Antibody Fv variants against a polymerase beta nucleotidyltransferase domain

The starting design is an antibody Fv set against a helical face of a bacterial polymerase beta nucleotidyltransferase domain-containing protein. All structures and binding effects here are computed estimates, not measurements.

Target: MRIMSQDIRAYLSESMQSDLNKVLSVLEKYDAEKVIVYGSVARGDYKDESDLDICVEGLDNEYFFMALAECMMASEHSVSMTDMSNASGYFRERILRKGKTVYERNRFEKRSGIRAGESEQSV

Starting design: VH: QVQLVQSGAEVKKPGSSVKVSCKASGYTSTNYLMNWVRQAPGQGLEYLGIIIAEYGIANYNEKFKGRVTITADKSTSTAYMELSSLRSEDTAVYYCARDIIGRDDRGPGLDVWGQGTMVTVSS VL: DVVMTQSPLSLPVTLGQPASISCRSSQSLVDSDGKTFLYWFQQRPGQSPRRLIYQVSNRASGVPDRFSGSGSGTDFTLKISRVEAEDVGVYYCMQSKKLPLTFGQGTKLEIK

Backbone model:
């Protein structure tokens, strides 16, 4: 079962909600584990022209470019996407502290279906 | 109706560079992926790389990384492929090809192709 | 890289007879949505490649219904029910599940 936060959606405009939903649909297709919104959209002080800033976890590196491309093409707002594994220092700490999780896949579903013999620990 | 029109044939010496252009016409959106593919005489198709034209973000086939540069100019609806340090085995027809993604599909399908640009590398 | 292997590489066919081209991928082309990212292209002599089939079995616009695609997972087939003179050319399979995009070696179809 997937876990989706509803808190941020309560104050999003219809166009930003629509774009976020499209982005989440793409990232779910690519089997991402977790999606975090940060920046002005996460704070709630964004403008119509603001970027949708997202950070992903558990997206295989071989899919990152195409996942980003599809997100950018599906959204009317500009999308900026970062893999959490490439975030470091203060930037990483800000995402972890100030970001809003908008999607997280159920760990039991992923582990039962995808990779025999791999570690079950999340990082 | 969308057409991709490429720059004309080129004759180059080993060690030089070539820059091939690909202009989209009958079409105003920059939301497409532009791919580059080449074909040596009498041989098959070989992939060079791809650009997200709207954002200028490119991905390259590792075989050509370091020698190929793919760029786009949104204002003229034109993509470019530059291949440096040319060798005789780079003699080929170079094609641009695009696709639309973001609906139900993932990845490029290469639905529209340019006419091809012959690049001959000889001493 | 995903390796795409075509057979045969040369395919002489009598006009009006069927033709069949096989393509095999080194790994599954099925994504998590159940879609399969396998494509077929035709390149007539002196022309750019043209898309024939997208996602295994869907004919592109303007492609005659004598062309059909089938297969699943790693094994795919392009069939021409009755070969016509205009079908002469080279046929390529391609995968677009992973970058870099990769093509089969090509199958040259000739009228004998």
């Amino acid at each position: 079962m997937r876990i989706m936060s509803q808190d941020i959606r309560a104050y999003l405009s219809e166009s930003m909600q629509s774009d976020l939903n499209k982005v989440l649909s793409v990232l779910e297709k690519y089997d991402a584990e977790k999606v975090i919104v940060y920046g002005s959209v996460a704070r709630g002080d964004y403008k119509d022209e603001s970027d949708l800033d997202i950070c992903v976890e558990g997206l295989d590196n071989e899919y990152f470019f195409m996942a980003l491309a599809e997100c950018m093409m599906a959204s009317e707002h500009s999308v900026s996407m970062t893999d959490m594994s490439n975030a470091s220092g203060y930037f990483r700490e800000r995402i972890l502290r100030k970001g809003k999780t908008v999607y997280e896949r159920n760990r039991f579903e992923k582990r039962s279906g995808i990779r025999a013999g791999e570690s079950e620990q999340s990082v | 109706q969308v057409q991709l029109v490429q720059s004309g044939a080129e004759v180059k010496k080993p060690g030089s560079s070539v820059k091939v252009s690909c202009k989209a016409s009958g079409y105003t959106s920059t939301n497409y992926l532009m791919n580059w593919v080449r074909q040596a005489p009498g041989q098959g198709l070989e992939y060079l790389g791809i650009i997200i034209a709207e954002y200028g973000i490119a991905n390259y086939n590792e075989k050509f990384k370091g020698r190929v540069t793919i760029t786009a100019d949104k204002s003229t609806s034109t993509a470019y492929m530059e291949l440096s340090s040319l060798r005789s085995e780079d003699t080929a027809v170079y094609y641009c090809a695009r696709d639309i993604i973001g609906r139900d599909d993932r990845g490029p399908g290469l639905d529209v192709w340019g006419q091809g640009t012959m690049v001959t590398v000889s001493s | 890289d995903v390796v795409m292997t075509q057979s045969p590489l040369s395919l002489p066919v009598t006009l009006g007879q069927p033709a069949s081209i096989s393509c095999r991928s080194s790994q599954s082309l099925v994504d998590s949505d159940g879609k399969t990212f396998l494509y077929w292209f035709q390149q007539r002599p002196g022309q750019s490649p043209r898309r024939l089939i997208y996602q295994v079995s869907n004919r592109a616009s303007g492609v005659p219904d004598r062309f059909s695609g089938s297969g699943s997972g790693t094994d795919f087939t392009l069939k021409i029910s009755r070969v016509e003179a205009e079908d002469v050319g080279v046929y390529y399979c391609m995968q677009s599940k992973k970058l870099p995009l990769t093509f089969g070696q090509g199958t040259k179809l000739e009228i004998k």

Numbering is sequential along each chain. Antibody residues are marked HC (heavy chain) or LC (light chain), and unmarked residues are the target's.

HC I50, I52, I57 and N59 gather around target F65, joined by LC L99. HC Y55 lies against M72, HC N31 and HC I101 against M73, and HC P108 against M66. LC S32 and LC D33 meet K29, while LC K98 forms a salt bridge with E62. This design is the initial reference, the best so far against which each mutant is compared.

Mutant 1 changes G to R at HC position 107, D to S at LC position 33 and L to F at LC position 99. Predicted binding is weaker. In the reference, HC G107 grazes M66 and E70, LC D33 meets K29, and LC L99 covers F65 and M66. Larger side chains may crowd M66, but the mutant has no reliable pose to check.

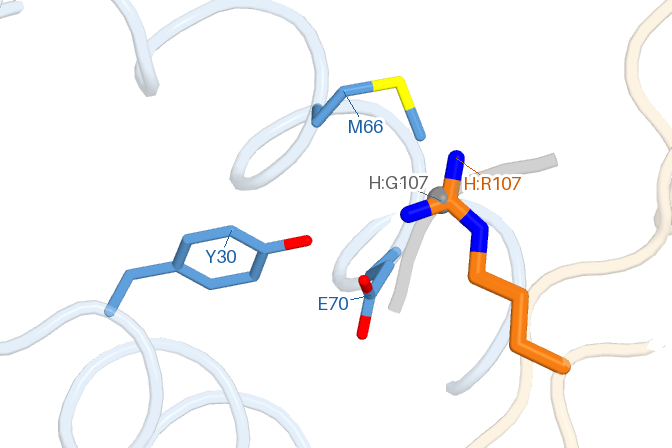
G to R at HC position 107, overlaid on the reference pose, with the old side chain gray, the new one orange and target Y30, M66 and E70 blue. Each close-up shows one of several predicted models, with close polar atoms joined by dashes; a bond that most other predictions lack is treated as absent in the text.

Mutant 2 changes I to R at HC position 50, Y to F at HC position 55 and I to L at HC position 57, and predicted binding weakens. The original residues cover F65 and M72. The new placement is uncertain, though a charged arginine plausibly suits this greasy patch poorly.

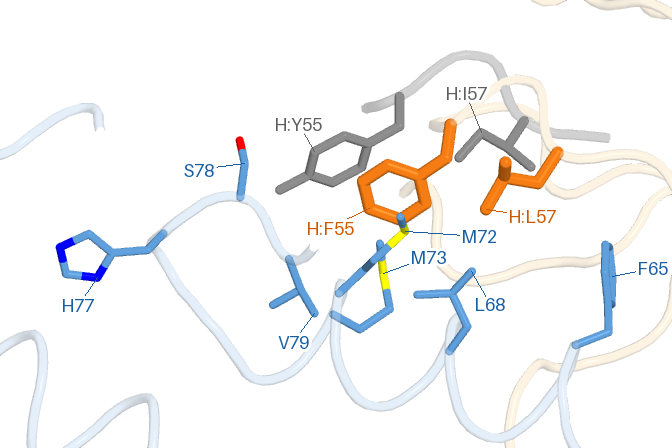
Y to F at HC position 55 and I to L at HC position 57, near target F65, L68 and M72.

Mutant 3 changes E to K at HC position 54 and R to P at HC position 106. Predicted binding is stronger. HC E54 has no steady partner, whereas the lysine pairs with acidic D51 and hydrogen bonds to S78. HC R106 only brushes K29 and E70, while the proline rests on E70 and its backbone bonds to R115. The pose shifts, adding hydrogen bonds from HC G56, A58 and N59 to the backbone of the target's tail at S122, E120 and E118. Both mutations carry forward in the new reference.

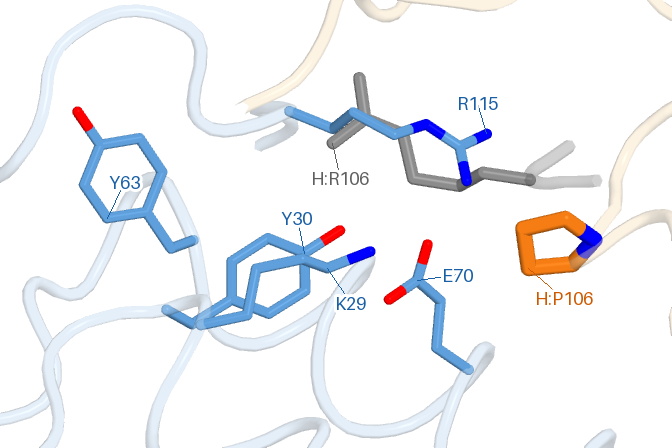
R to P at HC position 106, near target K29, E70 and R115.

Mutant 4, with R to I at HC position 103 and P to D at HC position 106, has weaker predicted binding. HC R103's hold on M73 and A74 disappears, as do the proline's contacts, and neither replacement finds a steady partner. The shifted pose regains the salt bridge from LC K98 to E62 but loses the tail bonds. Aspartate may also be repelled by E70.

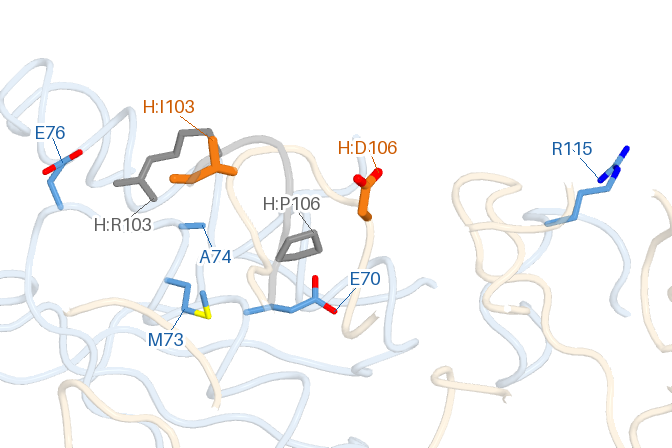
R to I at HC position 103 and P to D at HC position 106, near target E70, M73, A74 and R115.

Mutant 5 changes I to F at HC position 50 and P to W at HC position 108. Predicted binding is far weaker. HC I50 touches F65 in the reference, and HC P108 skims M66 and R115. No dependable pose emerges, perhaps because the aromatic rings lack room.

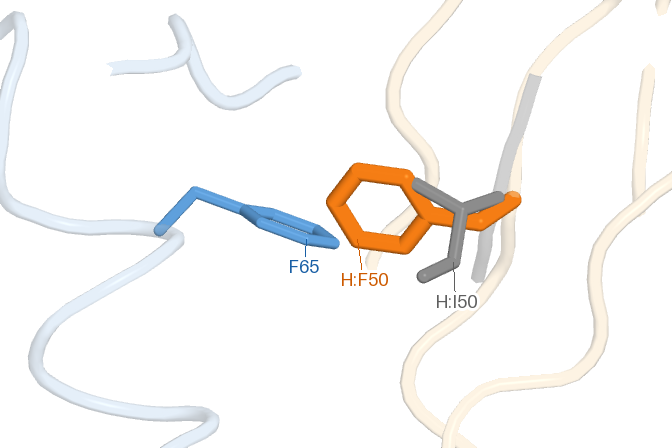
I to F at HC position 50, overlaid on the reference pose beside target F65.

Mutant 6 changes K to H at HC position 54 and R to Y at HC position 103, and predicted binding weakens sharply. The lysine's partners are D51 and S78, and the arginine's are M73 and A74. The new contacts are unresolved, but a shorter, mostly neutral histidine would probably not keep the salt bridge.

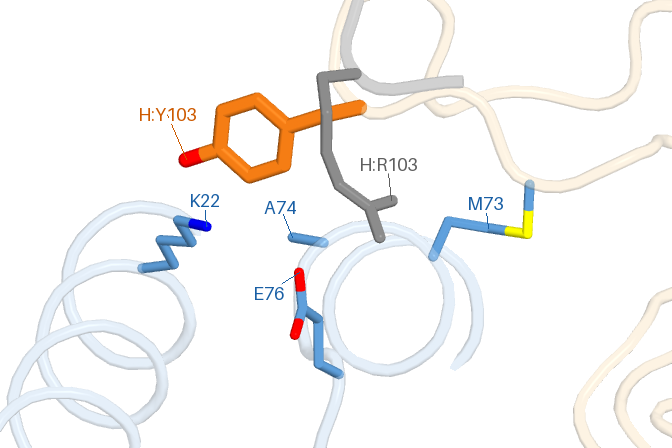
R to Y at HC position 103, overlaid on the reference pose near target M73, A74 and E76.

Mutant 7 changes I to V at HC positions 52 and 101, and P to R at HC position 106. Predicted binding is much weaker. HC I52 spans F65, L68, A69 and M72, and HC I101 meets M73. With no trustworthy pose, one can only infer that shorter valines loosen this packing, or that the proline on E70 is missed.

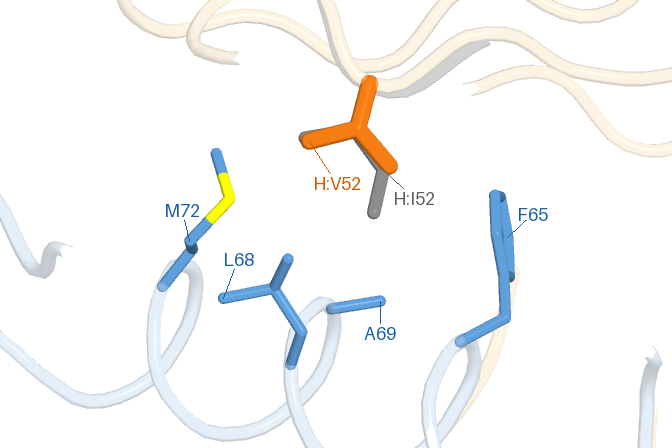
I to V at HC position 52, overlaid on the reference pose among target F65, L68, A69 and M72.

Mutant 8 combines I to L at HC position 51, I to V at HC position 52 and I to F at HC position 57. Again predicted binding is far weaker. In the reference, HC I51 grazes S122 and HC I57 lies on F65 and S119. The mutant cannot be placed reliably. Valine at HC position 52 is a suspect shared with mutant 7, though neither isolates it.

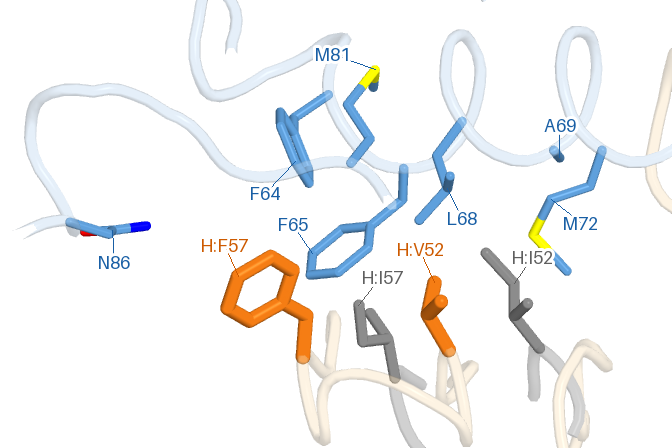
I to F at HC position 57 and I to V at HC position 52, near target F65, L68 and M72.

Mutant 9, with N to S at HC position 59 and P to Y at HC position 106, gives much weaker predicted binding. HC N59 touches F65 and bonds to the E118 backbone. Serine may fall short of both, and tyrosine may not fit the proline's place on E70, but the pose is too uncertain to tell.

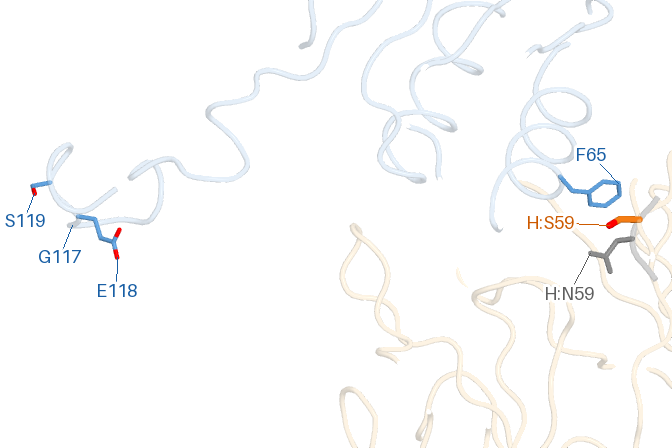
N to S at HC position 59, near target F65 and E118.

Mutant 10 changes G to D at HC position 56 and D to Y at LC position 33. Predicted binding is weaker. The tyrosine trades a salt bridge with K29 for a hydrogen bond to its backbone. HC P108 settles onto M66 as the pose shifts, but the tail bonds vanish, including the glycine's to S122. That pairing may need glycine's flexibility.

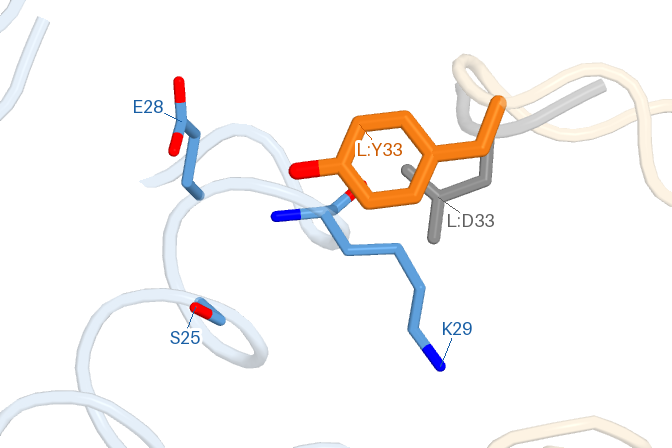
D to Y at LC position 33 near target E28 and K29, with the reference overlaid on the mutant's pose.

Mutant 11 changes Y to F at HC position 55 and S to N at LC position 96, which weakens predicted binding. HC Y55 touches L68, M72 and S80 and hydrogen bonds to V79, S80 and Q121. In a different pose, phenylalanine keeps only M72. LC S96's bonds to R115 also go, with nothing steady replacing them.

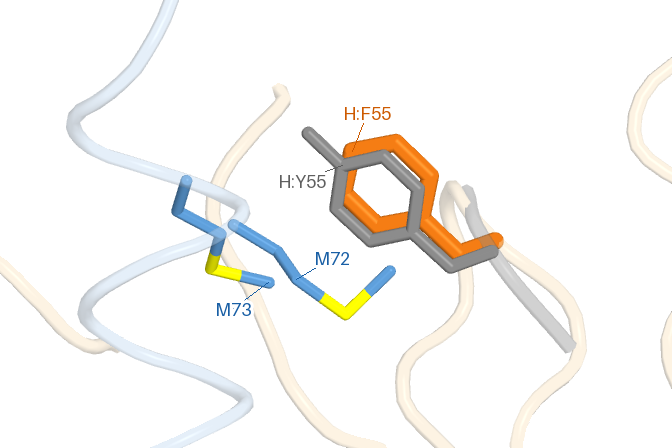
Y to F at HC position 55 near target M72 and M73, with the reference overlaid on the mutant's pose.

Mutant 12 changes I to M at HC position 51 and Y to I at HC position 55, which strengthens predicted binding. The methionine gives up a faint touch on S122. The isoleucine keeps L68 and M72 without the tyrosine's hydrogen bonds, suggesting that these are dispensable when an aliphatic side chain fits the patch. HC N31 gains a bond to the M72 backbone, and HC K54 now leans on M72. This becomes the reference.

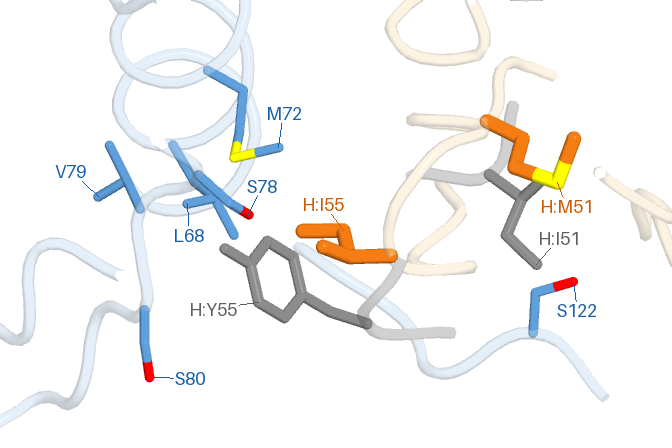
Y to I at HC position 55 and I to M at HC position 51, near target L68, M72 and S122.

Mutant 13 changes V to E at LC position 30 and D to N at LC position 31. Predicted binding is far weaker. LC D31 pairs with K29 and rests on R115, whereas the asparagine only skims K29 in a shifted pose. The glutamate loses valine's light touch on G113. The cost may lie in giving up a salt bridge without compensation.

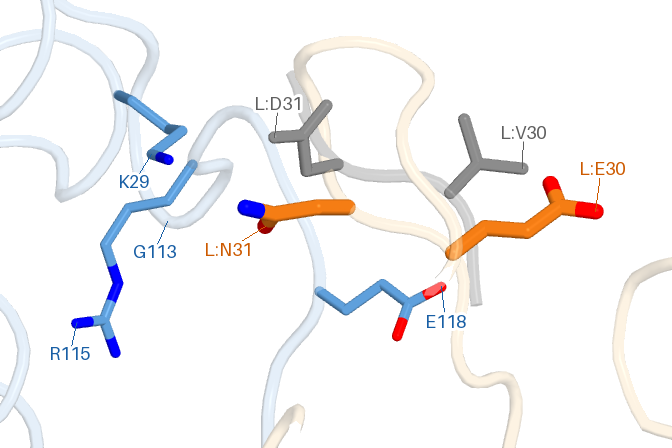
D to N at LC position 31 and V to E at LC position 30, near target K29, G113 and R115.

Mutant 14 changes D to H at LC position 31, D to N at LC position 33 and F to Y at LC position 37. Predicted binding is stronger. Both aspartate salt bridges to K29 go, but all three new residues lie against it. The histidine also reaches Y30 and Y63, and the ring at LC position 37 leaves R115. In the shifted pose HC D105 takes over pairing with K29, despite sitting near like-charged E70, and HC P106 gains M73. These gains apparently also offset HC I55 losing L68 and LC S32 losing a hydrogen bond to K29. All three mutations enter the reference.

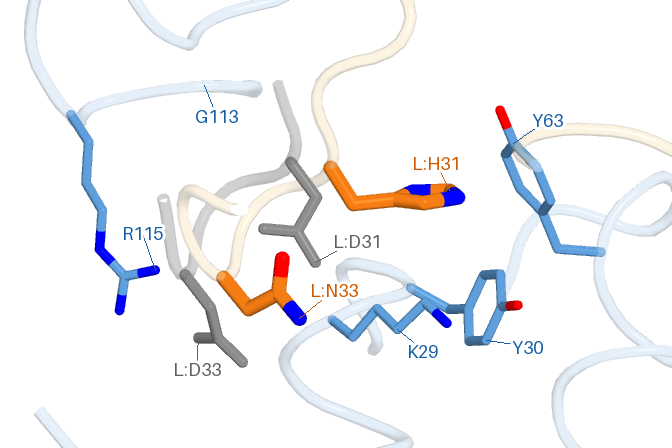
D to H at LC position 31 and D to N at LC position 33, near target K29, Y30 and Y63.

Mutant 15, with I to V at HC position 50 and S to N at LC position 96, has far weaker predicted binding. The pose shifts, HC position 50 exchanges F65 for M73, and LC position 96 loses its slight contact with M66. Valine may be too short to hold F65, although the asparagine, shared with mutant 11, could also be responsible.

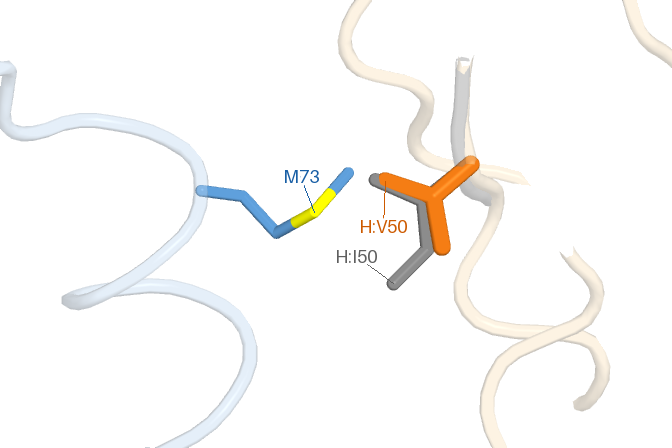
I to V at HC position 50 beside target M73, with the reference overlaid on the mutant's pose.

Mutant 16 changes L to M at HC position 33 and I to F at HC position 55. Predicted binding weakens greatly. HC L33 covers A69 and M73 in the reference, and HC I55 covers M72. No credible pose is available to explain the drop. Both replacements are hydrophobic, so shape may be the issue.

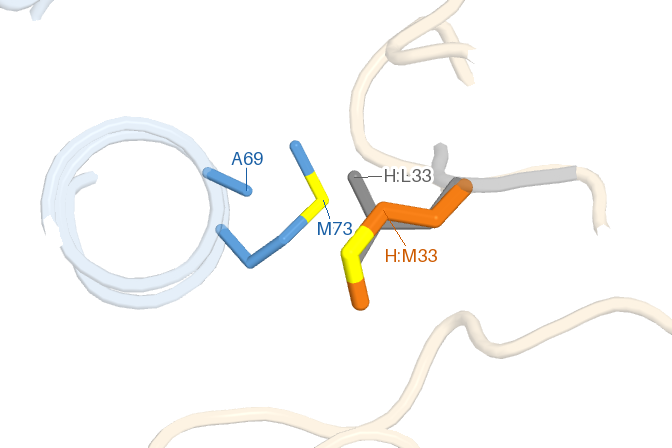
L to M at HC position 33, overlaid on the reference pose near target A69 and M73.

The best design overall is mutant 14, with far stronger predicted binding than the start and a confidently modelled interface. It differs from the start in carrying HC M51, K54, I55 and P106, and LC H31, N33 and Y37.

Final design: VH: QVQLVQSGAEVKKPGSSVKVSCKASGYTSTNYLMNWVRQAPGQGLEYLGIMIAKIGIANYNEKFKGRVTITADKSTSTAYMELSSLRSEDTAVYYCARDIIGRDDPGPGLDVWGQGTMVTVSS VL: DVVMTQSPLSLPVTLGQPASISCRSSQSLVHSNGKTYLYWFQQRPGQSPRRLIYQVSNRASGVPDRFSGSGSGTDFTLKISRVEAEDVGVYYCMQSKKLPLTFGQGTKLEIK

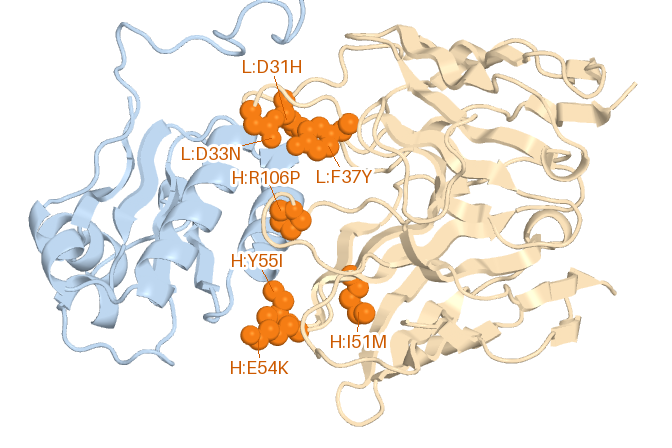
The final complex, with the target pale blue, the antibody pale orange and side chains that differ from the start as orange spheres.

The predictions favor closely fitted aliphatic side chains over the target's hydrophobic helix. HC I50, I52 and I57 and LC L99 surround F65, helped by HC N59. HC I55 covers M72, HC L33 covers A69 and M73, and compact prolines at HC positions 106 and 108 meet E70 and M66. At the rim, they favor polar partners: HC K54 for S78, HC N31 for the M72 backbone and LC K98 for E62. Target K29 is best served by LC H31, S32, N33 and Y37 around it, with HC D105 supplying the opposite charge.

Because mutations come in groups, individual blame remains an inference. Still, the predictions argue against resizing or charging the residues around F65, placing phenylalanine at HC position 55 or asparagine at LC position 96, replacing HC P106, and removing a salt bridge to K29 without compensating for it.